# Reading a minibinder interface on Arp2/3 subunit 4

The target is actin-related protein 2/3 complex subunit 4 from Pentapetalae, part of the complex that nucleates branched actin filaments. Its site is mostly helical, with hydrophobic side chains among charged and polar ones, and takes in nearby loops.

Target sequence: MSSSTSRLYLTCIRNTLEASMCLQNFPCQEVERHNKPEVELKTSSELLLNSVLICRNEAEKCLIETSINSLRISLKMKQTDELENILTKKFLRFLSMRAEAFQVLRRKPVQGYDISFLITNYHCEQMQKQKLINFILQFMEGIDREISELKVSVNTRGNLVATKFLKQFID

Starting minibinder, 78 residues: GKEEKLRQIAEVARIFYRNQAEDRDMLLGDFDEDEDLMDDDEKAEKAEINQRLLNYDRHNVDPFNALYDEAARKILNQ

Backbone model:
């Protein structure tokens, strides 16, 4: 079942995030703290120490990049047809343009991905690590539901019926 | 007869175009974006998304128009 595969994918992401945040121990490490970590991460690639790529398939993947004081999570969402692709891009762009309303959401995702999050020492000082991980996973599940609902509101099924009706006069 | 068949496909076309217009309005509608806060890359992304929507709409409408024209021709030539 596809829901079983989805659970394995999300479980792998959860376990990887838990391990990455535990090993980094951001608030307790003797490392330089950055008040504007996004700017410094973008200007210095040496701060990114390693990465893990978790793929559900060719189109659906999660890139987890760790550094001394931060964790960047980038998601490529499932897009099975052109309508889904357009809706996903439009909706995630809407959320990203309002990134200040979300705690860890980045305005500009990593190239090749639909959406990116950045968890820093600052976020770990303000929130429990489990809440941050739960937010990301719930966000992933919520986006899938929202895109499915938007797709249902488009009248694609009615258009297929109209096309089939016309074809009976041709043959 | 011919008149009834032409009336039938005209009604189907009217419904199709109404549905496409509703879908287009939903897909082109703004999500309340602040254009004054966009940089050039973000404006380019918005333009790209809108172009893909227009292409998607054309890819749905053009084949339907061709089918409609062919069906009308076949009915008239009976």

All structures and binding changes here are computational predictions, and none has been confirmed by measurement. Each round alters the current lead, initially the starting design, and is judged against it. Swaps are always in the binder.

## 1. F31V and L67T

Problem: What happens when loop residue F31 becomes valine and L67, in helix 2, becomes threonine?

Solution: The pair ranks far lower. Originally, F31 rests against target K90 and F94, and L67 against target T163 and K167. The variant cannot be placed reliably. Lost hydrophobic surface may be responsible, but neither swap can be blamed alone.

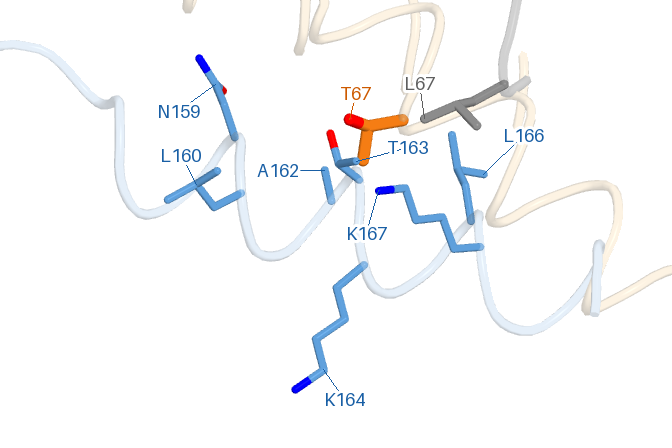
L67T laid onto the earlier pose near target T163, L166 and K167, with the old side chain gray, the new one orange and target residues blue. The close-ups each come from a single predicted structure, whose polar contacts are dashed; a bond that most other predictions lack is treated as absent in the text.

## 2. F16L

Problem: Can leucine stand in for phenylalanine in helix 1?

Solution: F16L is predicted to diminish binding. The original ring lies against target N159 and A162, and the variant has no dependable docked position. A flat ring plausibly covers these small residues better than a branched chain does.

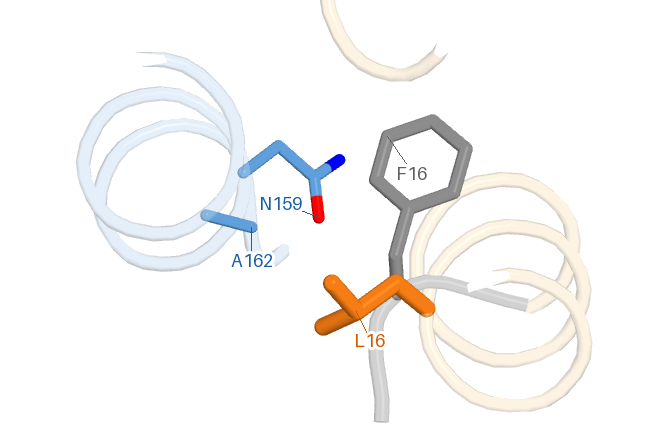
F16L laid onto the earlier pose, beside target N159 and A162.

## 3. F31D and E42D

Problem: How does the binder fare with aspartate at both loop position 31 and helix 2 position 42?

Solution: Predicted binding is essentially unchanged, so the lead stays. D31 trades the ring's packing for a salt bridge to target K90. D42 retains the links to target R93 and R107, loses M97 and adds a salt bridge to K108, while binder E45 stops packing against R93. The new charge pairs may offset the lost packing.

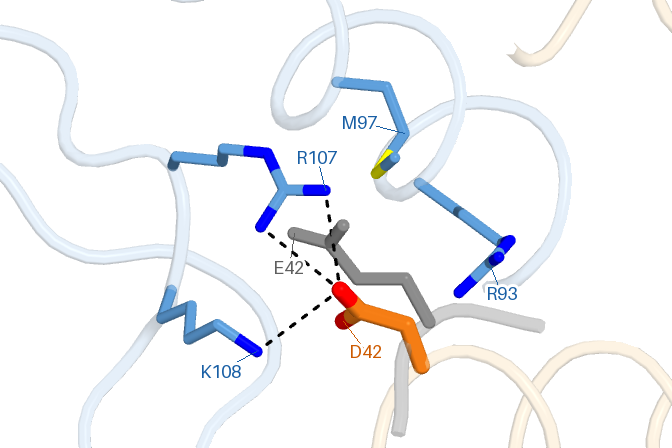
E42D with target R93, M97, R107 and K108.

## 4. L37D and K46L

Problem: What follows from making loop residue L37 acidic and helix 2 residue K46 hydrophobic?

Solution: Predicted binding is sharply reduced, and no trustworthy pose emerges. In the lead, L37 hydrogen-bonds to target R107 through the backbone, and K46 only grazes target R93. These modest contacts do not explain so large a drop.

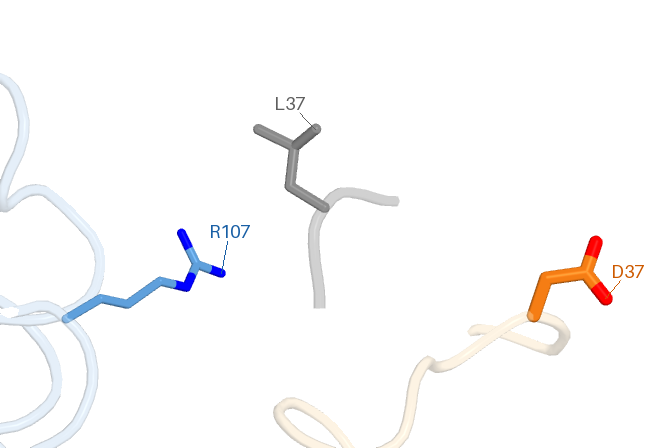
L37D laid onto the earlier pose, near target R107.

## 5. I9L

Problem: Does it matter whether position 9, in helix 1, holds isoleucine or leucine?

Solution: I9L ranks lower. Isoleucine nestles against target L166 and F169, whereas the variant's placement is uncertain. Since the two side chains are isomers, this hydrophobic patch seems sensitive to shape.

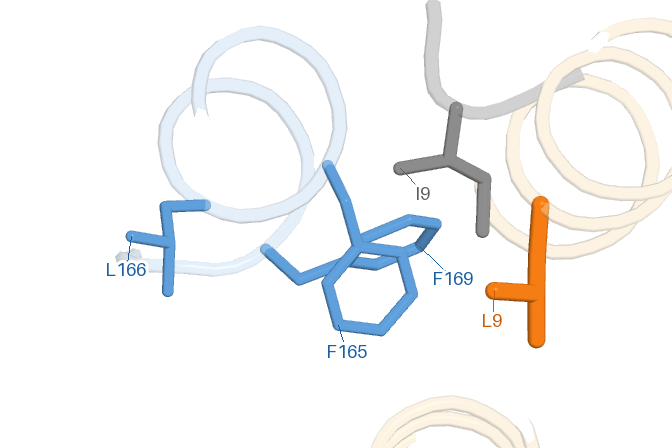
I9L with target F165, L166 and F169.

## 6. N19H

Problem: What does histidine do in place of N19, further along helix 1?

Solution: N19H is predicted to destabilize the complex. Asparagine sits against target N155. The bulkier ring may fit this polar spot less well, although the variant's pose is too uncertain to show it.

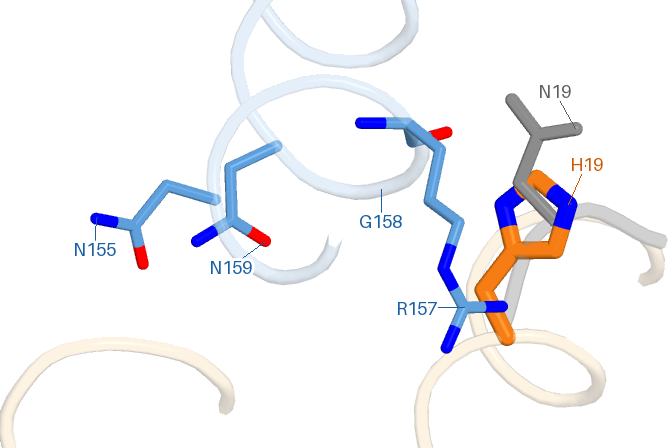
N19H with target N155, R157, G158 and N159.

## 7. R52M

Problem: What is the effect of exchanging a helix 2 arginine for uncharged methionine?

Solution: R52M is predicted to boost binding, and this variant becomes the current lead. Arginine forms a salt bridge with target E82, hydrogen-bonds to N85 and touches I86, but lies near the positive K89. Methionine fits against N85, I86 and K89, while binder H59 gains a hydrogen bond to E82. Relief of repulsion and added packing probably outweigh the lost polar links.

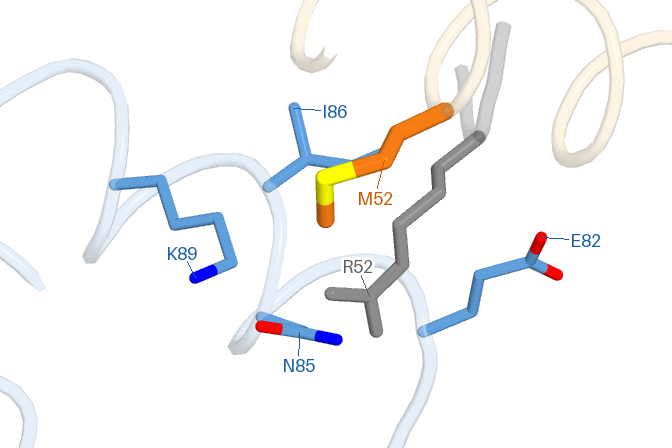
R52M with target E82, N85, I86 and K89.

## 8. K5Q and L53V

Problem: How do glutamine at position 5 in helix 1 and valine at position 53 in helix 2 fare together?

Solution: The pair ranks higher, and both swaps join R52M in the lead. Q5 touches target F169, as lysine does. V53 settles against target I86, which leucine only brushes. That closer hydrophobic fit may help, but the two contributions cannot be separated.

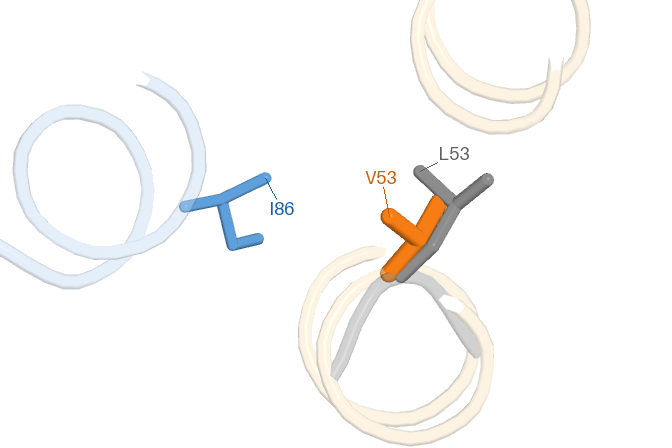
L53V beside target I86.

## 9. E42M

Problem: What if the acidic E42 in helix 2 becomes methionine?

Solution: E42M ranks about level and is not kept. Both residues make a backbone hydrogen bond to target R93 and lean on R107. Methionine gives up the R107 salt bridge and reaches target M97, while binder I49 loses contact with R93. The exchange appears roughly even.

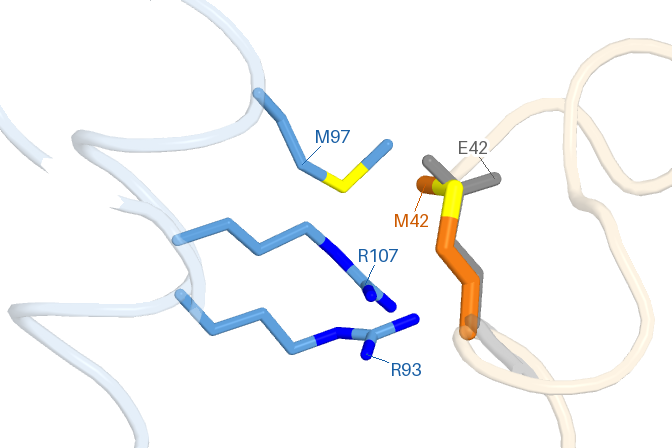
E42M with target R93, M97 and R107.

## 10. N19H and L27I

Problem: How does N19H behave in the current lead when L27, also in helix 1, becomes isoleucine?

Solution: Predicted binding is reduced. H19 still touches target N155 but exchanges a backbone hydrogen bond there for a hydrogen bond to N159. I27 keeps the backbone link to target K90 and loses leucine's contact with L83. N19H alone also ranks lower in round 6, so the share due to L27I is unclear.

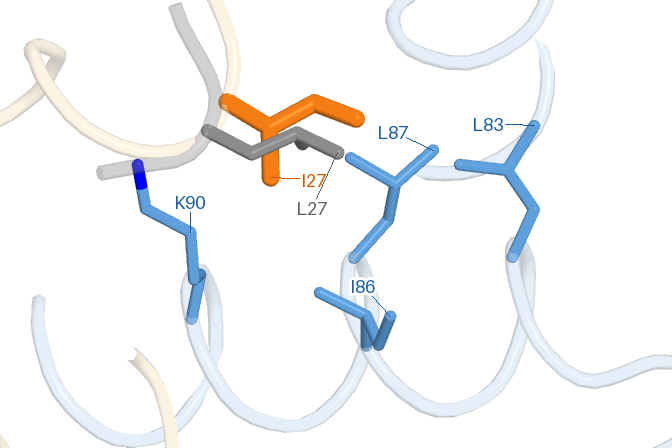
L27I with target L83, I86, L87 and K90.

## 11. D41K and L67I

Problem: What comes of reversing the charge at 41 and placing isoleucine at 67, both in helix 2?

Solution: Predicted binding is about the same, and the lead stands. K41 loses aspartate's salt bridge to target K108 and finds no lasting partner. I67 holds on to target L166 and K167 but not T163 or I170. Elsewhere, binder V12 gains contact with L166, and binder E45 loses its packing on target R93. The lost contacts seem dispensable or compensated.

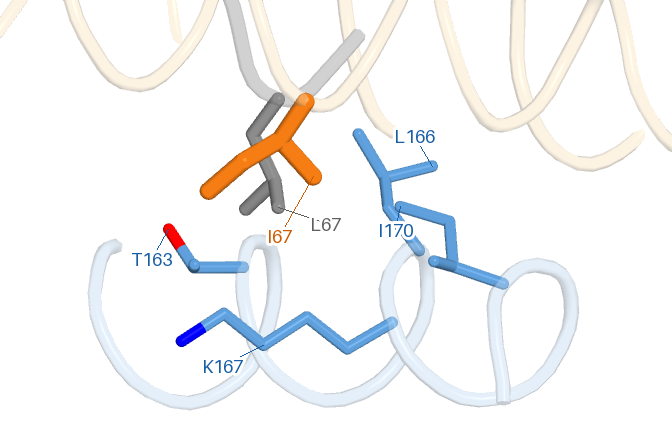
L67I with target T163, L166, K167 and I170.

## 12. F64S

Problem: How does the design respond to serine in place of F64 in helix 2?

Solution: F64S is predicted to destabilize the complex greatly. The phenyl ring covers target A162 and L166, and without it no convincing pose is found. Small, polar serine presumably leaves this hydrophobic surface uncovered.

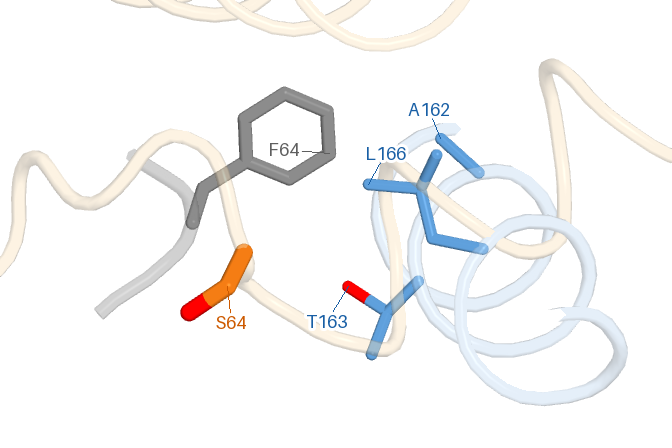
F64S laid onto the earlier pose, near target A162, T163 and L166.

## 13. D30L and L67K

Problem: What happens when loop residue D30 becomes leucine and helix 2 residue L67 becomes lysine?

Solution: Predicted binding is improved, and both swaps are carried forward. At position 30, a backbone hydrogen bond to target K90 replaces a salt bridge. K67 touches target T163 and I170, loses L166 and sits near the like-charged K167. Neither change obviously explains the gain.

Elsewhere, binder F31 reaches target F91 and L150, and binder L37 gains a backbone hydrogen bond to target R107, while binder N19, E22 and D23 lose interactions with target N155. A better-seated loop may be the cause, though neither swap is tested alone.

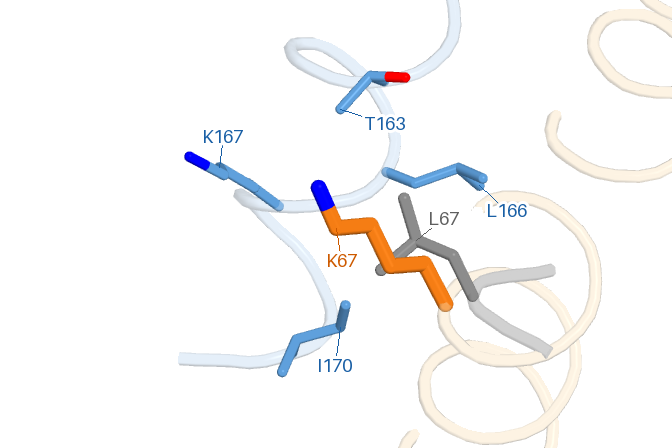
L67K with target T163, L166, K167 and I170.

## 14. I9S

Problem: What does serine do at position 9 in helix 1?

Solution: I9S ranks far lower. Isoleucine's contacts with target L166 and F169 vanish, and serine makes no steady replacement. Binder Q5, Q8 and V12 also lose touch with target F169, F165 and A162, respectively, although binder Y68 picks up A162. Together with I9L, this suggests that isoleucine anchors this end of the helix through both shape and hydrophobicity.

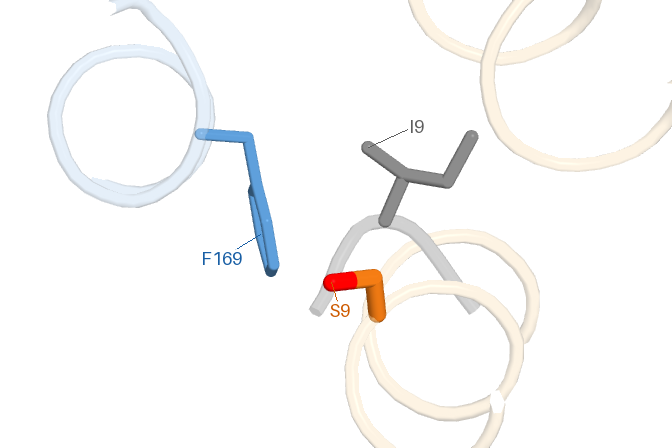
I9S near target F169, with the old binder laid onto the new pose.

## 15. D23L

Problem: Does replacing the acidic D23 in helix 1 with leucine change the ranking?

Solution: D23L leaves predicted binding roughly unchanged and is not adopted. Aspartate rests against target N155, while leucine only skims V154. This position seems to contribute little in the current lead.

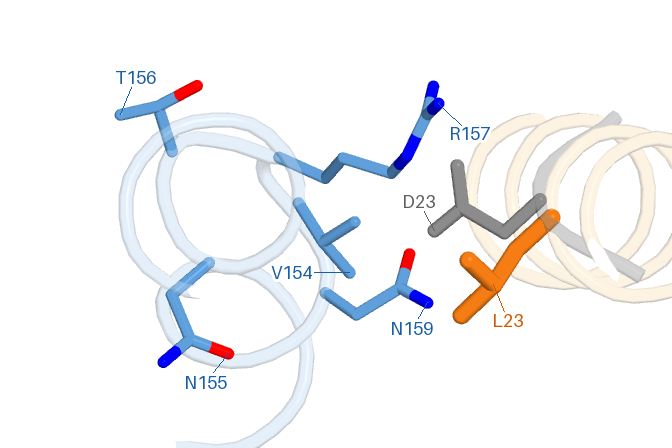
D23L with target V154, N155 and their neighbors.

## What this target wants

The best design comes from round 13. It carries K5Q, D30L, R52M, L53V and L67K, ranks far above the start and has a confidently predicted interface.

Final sequence: GKEEQLRQIAEVARIFYRNQAEDRDMLLGLFDEDEDLMDDDEKAEKAEINQMVLNYDRHNVDPFNAKYDEAARKILNQ

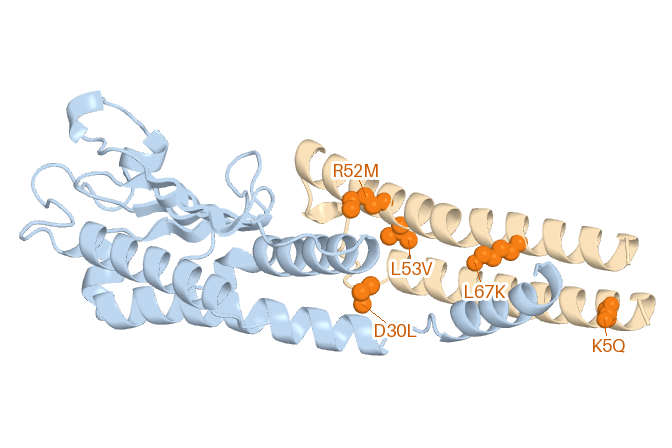
The final complex, with the target pale blue, the binder pale orange and side chains that differ from the start as orange spheres.

The predictions favor well-fitted hydrophobic cover for the target helix bearing A162, F165, L166 and F169. Single swaps support isoleucine at binder position 9 and phenylalanine at 16 and 64. Against target N85, I86 and K89, they favor methionine over arginine at binder position 52. Binder Q5 with V53, and L30 with K67, are supported only as pairs.

Around the binder's loop, F31 meets target F91, F94 and L150, while binder D39, D41, E42 and E45 pair with the basic patch of target R93, R107 and K108. Acids suit that patch, although the modelled salt bridges at 41 and 42 each appear replaceable.

The predictions argue most clearly against serine at binder position 9 or 64, and also against leucine at 9 or 16 and histidine at 19. F31V with L67T and L37D with K46L are strongly disfavored as combinations.